# Designing a minibinder against bleomycin resistance protein

Target, bleomycin resistance protein: MEARLYVYLSYADAPAALEWLQEVGFEIVRRQDGPNDTVVHAEARMGEAVVMLASSDAGYQRPPLVGQSTGQGLYLLVGDVDDFHRRAVAAGGISVIEPEDTEWGSRRSRVLDPQGQEWSAGTYQPGS

Starting binder: GFNFYEDLTKKQQIKIMRIAAKAAKKDKEVHKLFAKLILAKREGGEEGQREALKYLLAIAEYLERTGQIASFTEDQLETFYEVLGILREKARQ

In silico complex, binder last:
Amino acid sequence: MEARLYVYLSYADAPAALEWLQEVGFEIVRRQDGPNDTVVHAEARMGEAVVMLASSDAGYQRPPLVGQSTGQGLYLLVGDVDDFHRRAVAAGGISVIEPEDTEWGSRRSRVLDPQGQEWSAGTYQPGS
Amino acid sequence: GFNFYEDLTKKQQIKIMRIAAKAAKKDKEVHKLFAKLILAKREGGEEGQREALKYLLAIAEYLERTGQIASFTEDQLETFYEVLGILREKARQ
Repeated sequence: MEARLYVYLSYADAPAALEWLQEVGFEIVRRQDGPNDTVVHAEARMGEAVVMLASSDAGYQRPPLVGQSTGQGLYLLVGDVDDFHRRAVAAGGISVIEPEDTEWGSRRSRVLDPQGQEWSAGTYQPGS
Repeated sequence: GFNFYEDLTKKQQIKIMRIAAKAAKKDKEVHKLFAKLILAKREGGEEGQREALKYLLAIAEYLERTGQIASFTEDQLETFYEVLGILREKARQ
């Protein structure tokens, strides 16, 4: 049986989340707005990566940041980790791990977006 | 427990956070305070909420002191001062 994994993010301010995603390099490929400046459903794409998001419909809380992780982050395989990190911070994100080389020959970084969602970016291809 | 924005409506919370995030993109000092605010919110608990109140209030007072509110729309100004008043009252508790 074949499957694909997609993340679905719930944001207190989904319009602002979409702006941040665009500034870091995502393209908004679908957006359905609701009342009171809400987003019922949106899809943002960067290359083959697609994320889904909507305005929160409850008081969802993300796990706390402990050290350098919330325990539930997203990983983006990107060609240029430094450029992604620079864009993410310039767009209002907060650096948690500055771009660094790992002992395994990859490069990585980590940010929180302005609403606290954790994003890692790296050159390591998982699942191979 | 203590929740620094329990007296803010959801609309007020969204608007004040948009103001802070936008300012953080253009002002290095606001960015430092905003990072502390987000980290305090993510740590949670009573101490995290009190720290978040401190940093959000510091951002608001900095924006006022530096004249950055001059570029706000009427709606932004109304929300800004409504929220500032609530935060100052909460900080006294």

All structures and binding changes here are computed predictions, not measurements.

## Histidine in place of Phe34, methionine in place of Ala35

Predicted affinity after these binder swaps falls far below that of the reference, the best design so far (here, the starting one). The original residues, in helix 2, both lie against the target's Ile94, and Phe34 also meets Pro114. The variant has no reliable pose; added polarity or bulk may disturb this hydrophobic patch.

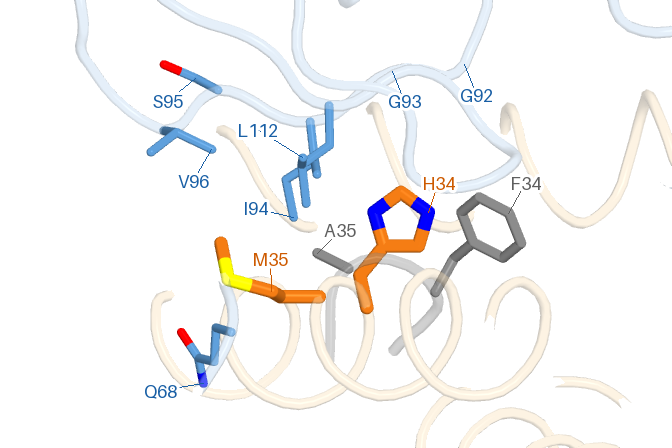
Histidine at 34 and methionine at 35 near target Gly93, Ile94 and Leu112, with old side chains gray, new ones orange and target residues blue. In every panel, a dashed line is a polar contact in that particular model; a bond that most other predictions lack is treated as absent in the text.

## Lysine in place of Arg18, glutamate in place of Leu39, methionine in place of Arg42

Computed affinity following these swaps turns out much lower, and the binder cannot be placed with confidence. In the reference, Arg18 in helix 1 forms salt bridges with target Asp13 and Asp37. In helix 2, Leu39 grazes target Leu65 and Leu112, while Arg42 hydrogen-bonds to the target backbone at Arg62 and Pro63. Losing those bonds or putting charge beside leucines could be costly.

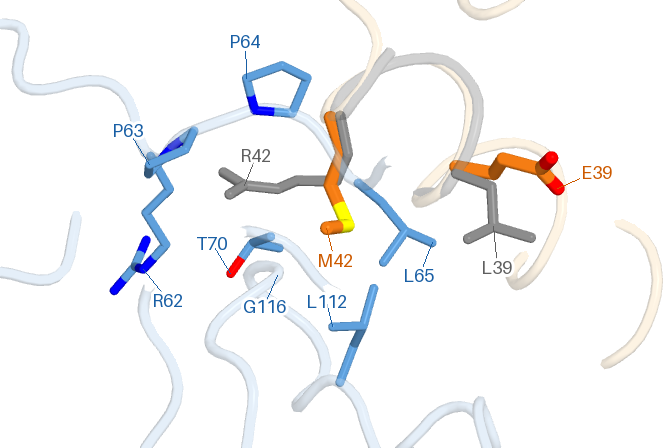
Methionine at 42 and glutamate at 39, overlaid on the reference pose near target Arg62, Pro63, Leu65 and Leu112.

## Leucine in place of Ile38

The modelled interaction made by this variant gains strength over the reference. In helix 2, Ile38 touches target Ile94; leucine, branching farther from the backbone, reaches Pro114 too. The pose shifts, bringing binder Ile14 against target Ala12, and binder Arg42 against Ser69 and into a salt bridge with Glu118. The gain may come partly from this repositioning. This design becomes the reference.

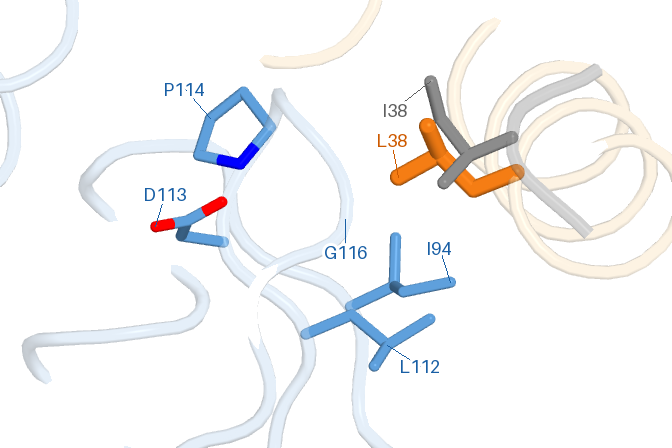
Leucine in place of Ile38, near target Ile94, Leu112 and Pro114.

## Arginine in place of Ile14, tyrosine in place of Phe34, asparagine in place of Lys41

Upon these swaps, the complex is predicted to form far less readily. Arg14 in helix 1 keeps isoleucine's contacts with target Ala12 and Asp13. Tyr34 adds a hydrogen bond to the target's Pro114 backbone, and Asn41 in helix 2 newly engages target Leu65 and Gly67. However, the pose moves, pulling binder Leu38 off Ile94 and binder Arg42 off Ser69. The lost packing may outweigh the new bonds.

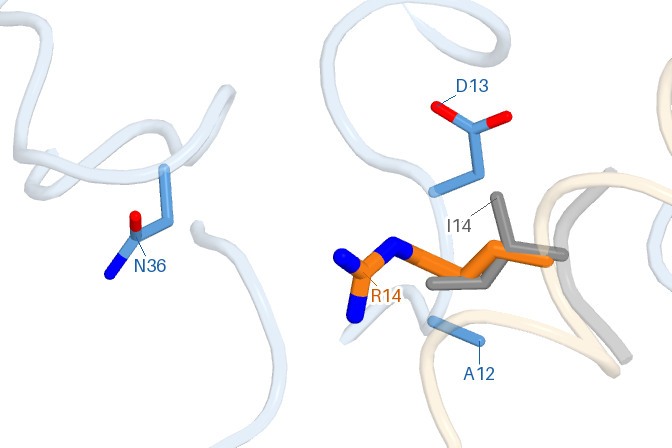
Arginine in place of Ile14, near target Ala12, Asp13 and Asn36.

## Histidine in place of Lys25

This swap may render the binder far less potent at binding, according to the prediction. Lys25 in helix 1 pairs with target Glu23 and rests on Ala91 and Gly92. Histidine, shorter and mostly neutral, probably cannot sustain that salt bridge, and no dependable pose emerges.

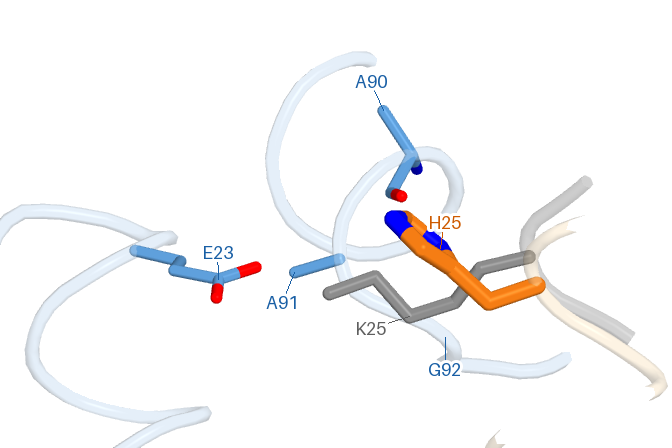
Histidine in place of Lys25, near target Glu23, Ala91 and Gly92.

## Isoleucine in place of Tyr5, threonine in place of Gly44

Expected affinity after these swaps is greatly reduced. Neither loop position touches the target consistently, before or after, so local contacts do not explain it. Elsewhere, binder Ile14 loses target Ala12, and binder Arg42 loses Ser69 and Glu118, suggesting an indirect effect.

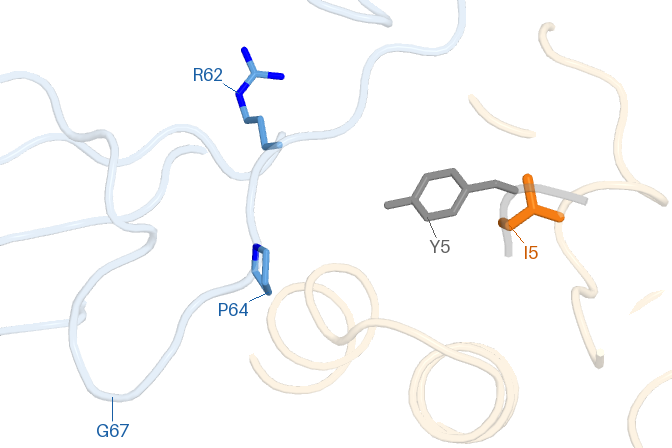
Isoleucine in place of Tyr5, near target Arg62, Pro64 and Gly67.

## Glutamate in place of Leu38, isoleucine in place of Leu39, glutamine in place of Arg42

Predicted affinity following these helix 2 swaps turns out far lower, with no convincing pose. Glutamate puts charge where leucine covers target Ile94 and Pro114, and neutral glutamine cannot keep Arg42's salt bridge to target Glu118. Either could matter, and the milder swap at the barely engaged Leu39 cannot be judged separately.

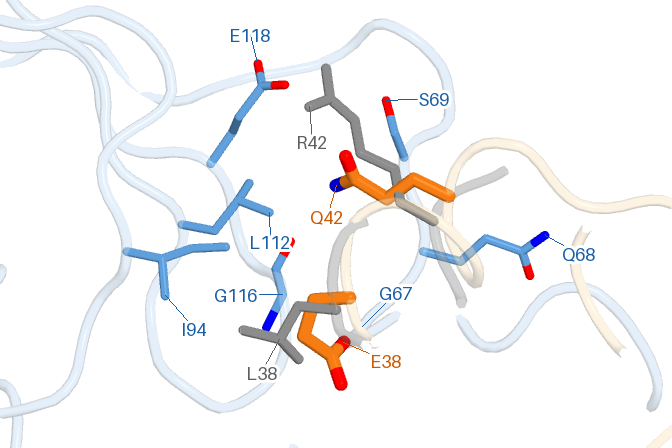
Glutamine at 42 and glutamate at 38, overlaid on the reference pose near target Ile94, Leu112 and Glu118.

## Lysine in place of Phe34, asparagine in place of Leu38, arginine in place of Gln49

This variant's computed interaction loses a great deal of strength against the reference, and its placement is uncertain. Binder Phe34 and Leu38 both cover target Pro114, and Leu38 also covers Ile94; polar replacements probably suit that surface poorly. Gln49 in helix 3 has no lasting target contact to lose.

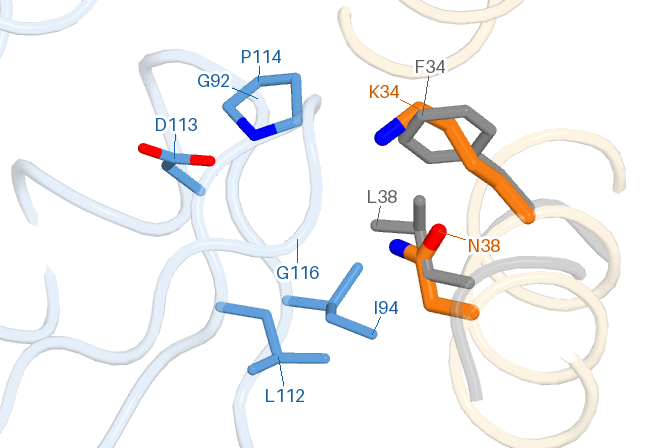
Asparagine at 38 and lysine at 34, overlaid on the reference pose near target Ile94, Leu112 and Pro114.

## Tyrosine in place of Leu38, valine in place of Lys41, leucine in place of Glu43

With these helix 2 swaps, the modelled complex forms much less readily and has no trustworthy pose. Of the original residues, only Leu38 holds steady contacts, with target Ile94 and Pro114. Tyrosine may be too bulky there, though the other swaps could contribute.

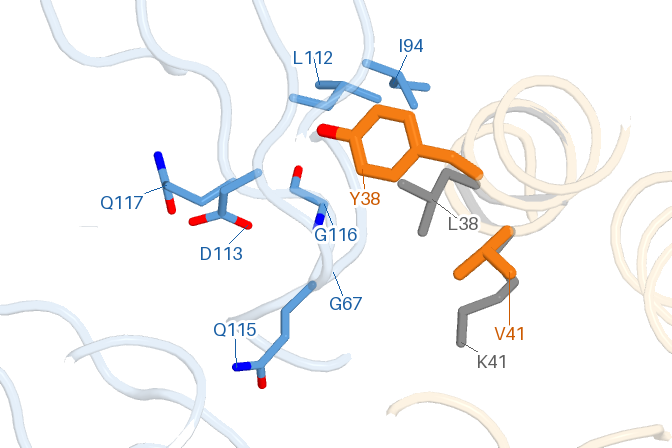
Tyrosine at 38 and valine at 41, overlaid on the reference pose near target Gly67, Ile94 and Leu112.

## Tryptophan in place of Ala21, arginine in place of Lys22

These helix 1 swaps are predicted to render the binder far more potent at binding. Ala21 only brushes target Pro114, whereas tryptophan spreads over Ala16, Glu19, Trp20, Gly92 and Pro114 and hydrogen-bonds to the Ala91 backbone. Arg22 forms a salt bridge with target Glu19, where lysine has no steady partner. Filling space and pairing charges plausibly both help, but neither is tested alone.

As the pose shifts, binder His31 bonds to the target's Gly93 backbone, Leu38 reaches target Gln115 and Gly116, and Arg42 releases target Ser69 and Glu118. This design becomes the reference.

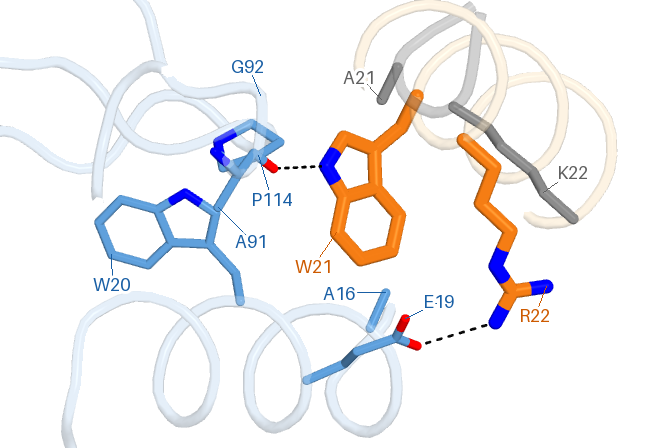
Tryptophan at 21 and arginine at 22, near target Ala16, Glu19, Trp20, Ala91 and Pro114.

## Leucine in place of Phe72

Predicted affinity after this swap is essentially unchanged. Neither side chain at this loop position engages the target steadily. Binder Tyr5 picks up target Gln61 and binder His31 picks up Val89, without evident benefit, and the reference stays.

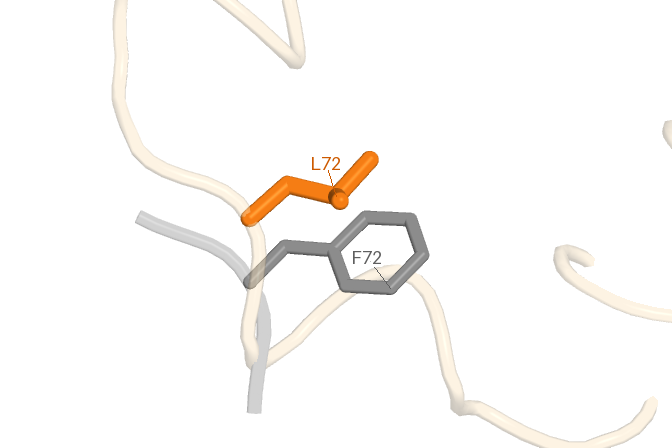
Leucine in place of Phe72, with no target residue close enough to draw.

## Arginine in place of Lys25, arginine in place of Leu38, leucine in place of Arg42

Modelled affinity following these swaps turns out much lower. Arg25 keeps the salt bridge to target Glu23 and adds Glu19. Arg38 bonds to the target's Gln115 backbone but gives up Pro114 and Gly116. Leu42 loses arginine's faint contacts, and binder Leu39 leaves target Leu65. Poorer hydrophobic packing along helix 2 may outweigh the polar gains.

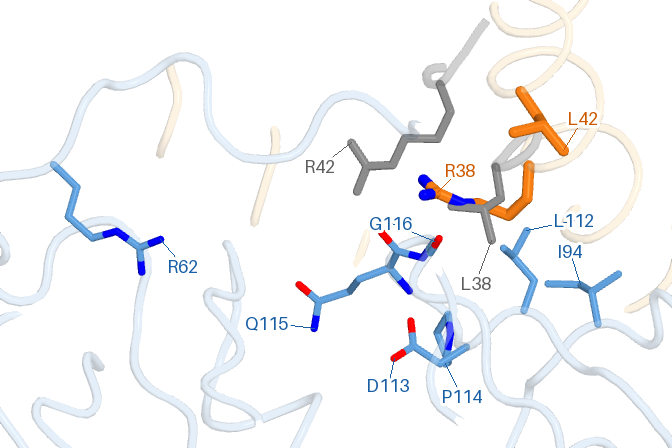
Arginine at 38 and leucine at 42, near target Arg62, Ile94, Pro114 and Gln115.

## Alanine in place of Lys25, aspartate in place of Leu38

This variant's predicted interaction is far weaker than the reference's, with no settled pose. Alanine cannot pair with target Glu23, and aspartate brings a short, charged side chain to the target's nonpolar Ile94 and Pro114. Either change might suffice.

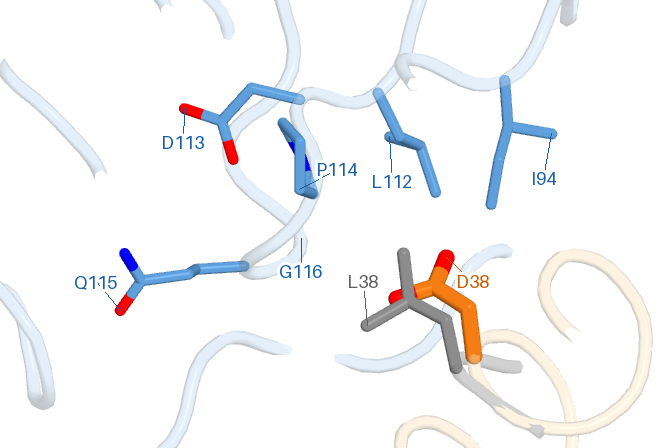
Aspartate in place of Leu38, overlaid on the reference pose near target Ile94, Pro114 and Gln115.

## Lysine in place of Arg18, tryptophan in place of His31

Upon these swaps, the complex is expected to form far less readily, and its pose is unreliable. Lysine keeps the charge but may not span target Asp13 and Asp37 as arginine does. In helix 2, tryptophan may crowd the spot where His31 bonds to the target's Gly93 backbone.

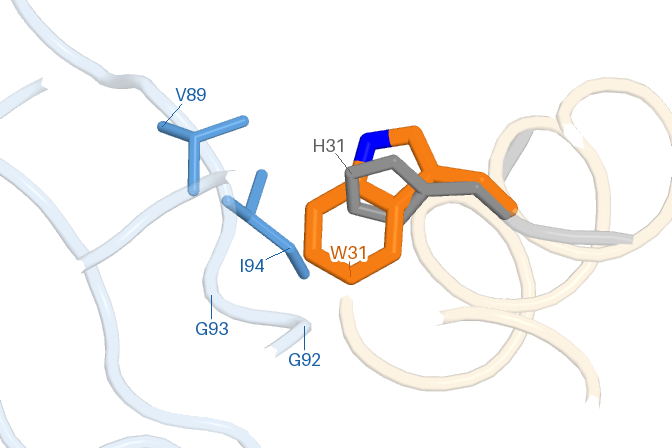
Tryptophan in place of His31, overlaid on the reference pose near target Val89, Gly92 and Gly93.

## Asparagine in place of Tyr5, lysine in place of Glu6, isoleucine in place of Leu38

These swaps may render the binder more potent at binding, by the prediction. Tyr5 only skims target Gln61, and neither new loop residue makes steady contact. Ile38 keeps target Ile94 and Pro114 but drops Gln115 and Gly116. The contacts do not explain the gain, and since leucine earlier outdid isoleucine, the loop swaps or the altered pose may matter. This design becomes the reference.

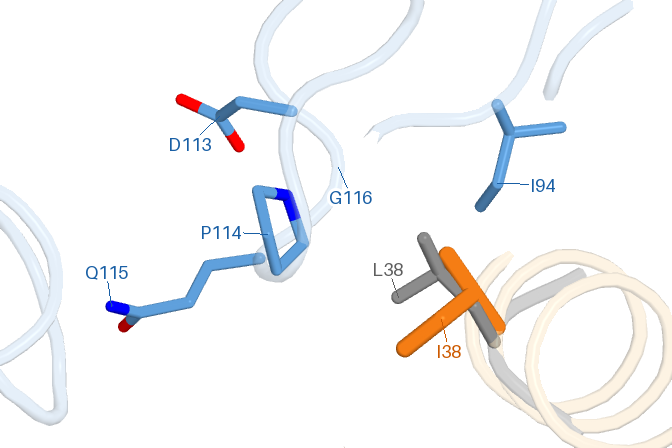
Isoleucine in place of Leu38, near target Ile94, Pro114, Gln115 and Gly116.

## Phenylalanine in place of Ile38

Computed affinity after this swap is sharply reduced. The ring keeps target Ile94 and Pro114 and adds Leu112, Gln115 and Gly116, yet binder Arg18 loses its packing against target Asp13. The extra bulk may disturb how the binder sits, despite touching more of the target.

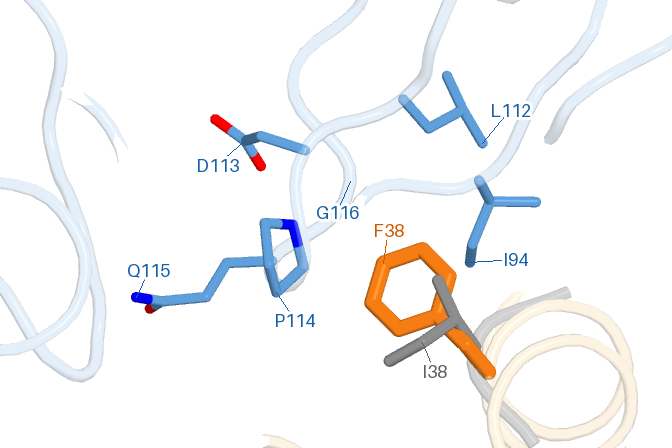
Phenylalanine in place of Ile38, near target Ile94, Leu112, Pro114 and Gly116.

## What the predictions favor

The best design carries Asn5, Lys6, Trp21 and Arg22, with position 38 back at isoleucine. It has a confidently modelled interface and is predicted to bind far better than the start.

Final binder: GFNFNKDLTKKQQIKIMRIAWRAAKKDKEVHKLFAKLILAKREGGEEGQREALKYLLAIAEYLERTGQIASFTEDQLETFYEVLGILREKARQ

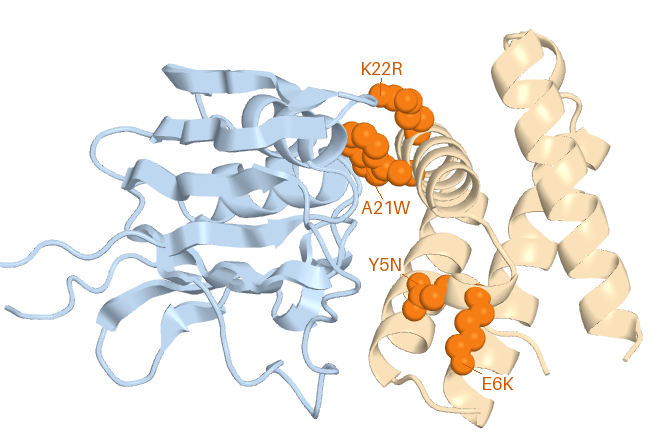
The final complex, with the target pale blue, the binder pale orange and side chains that differ from the start as orange spheres.

On binder helix 1, the predictions favor positive side chains facing the target's acids: Arg18 at Asp13 and Asp37, Arg22 at Glu19, and Lys25 at Glu23. Among them, a large aromatic residue, Trp21, fills the space by target Ala16, Trp20 and Pro114.

On helix 2, they favor nonpolar Phe34, Ala35 and a medium aliphatic residue at 38, isoleucine or leucine, over target Ile94 and Pro114. Binder His31 bonds to the target's Gly93 backbone, while Leu39 and Arg42 rest on target Leu65 and Gly116, respectively.

Single swaps argue against histidine at 25 and phenylalanine at 38. Combined swaps also suggest avoiding polar or charged residues at 34 and 38, and replacement of Arg18 or Arg42. Extra contacts alone do not guarantee better predicted binding, especially when existing packing is lost.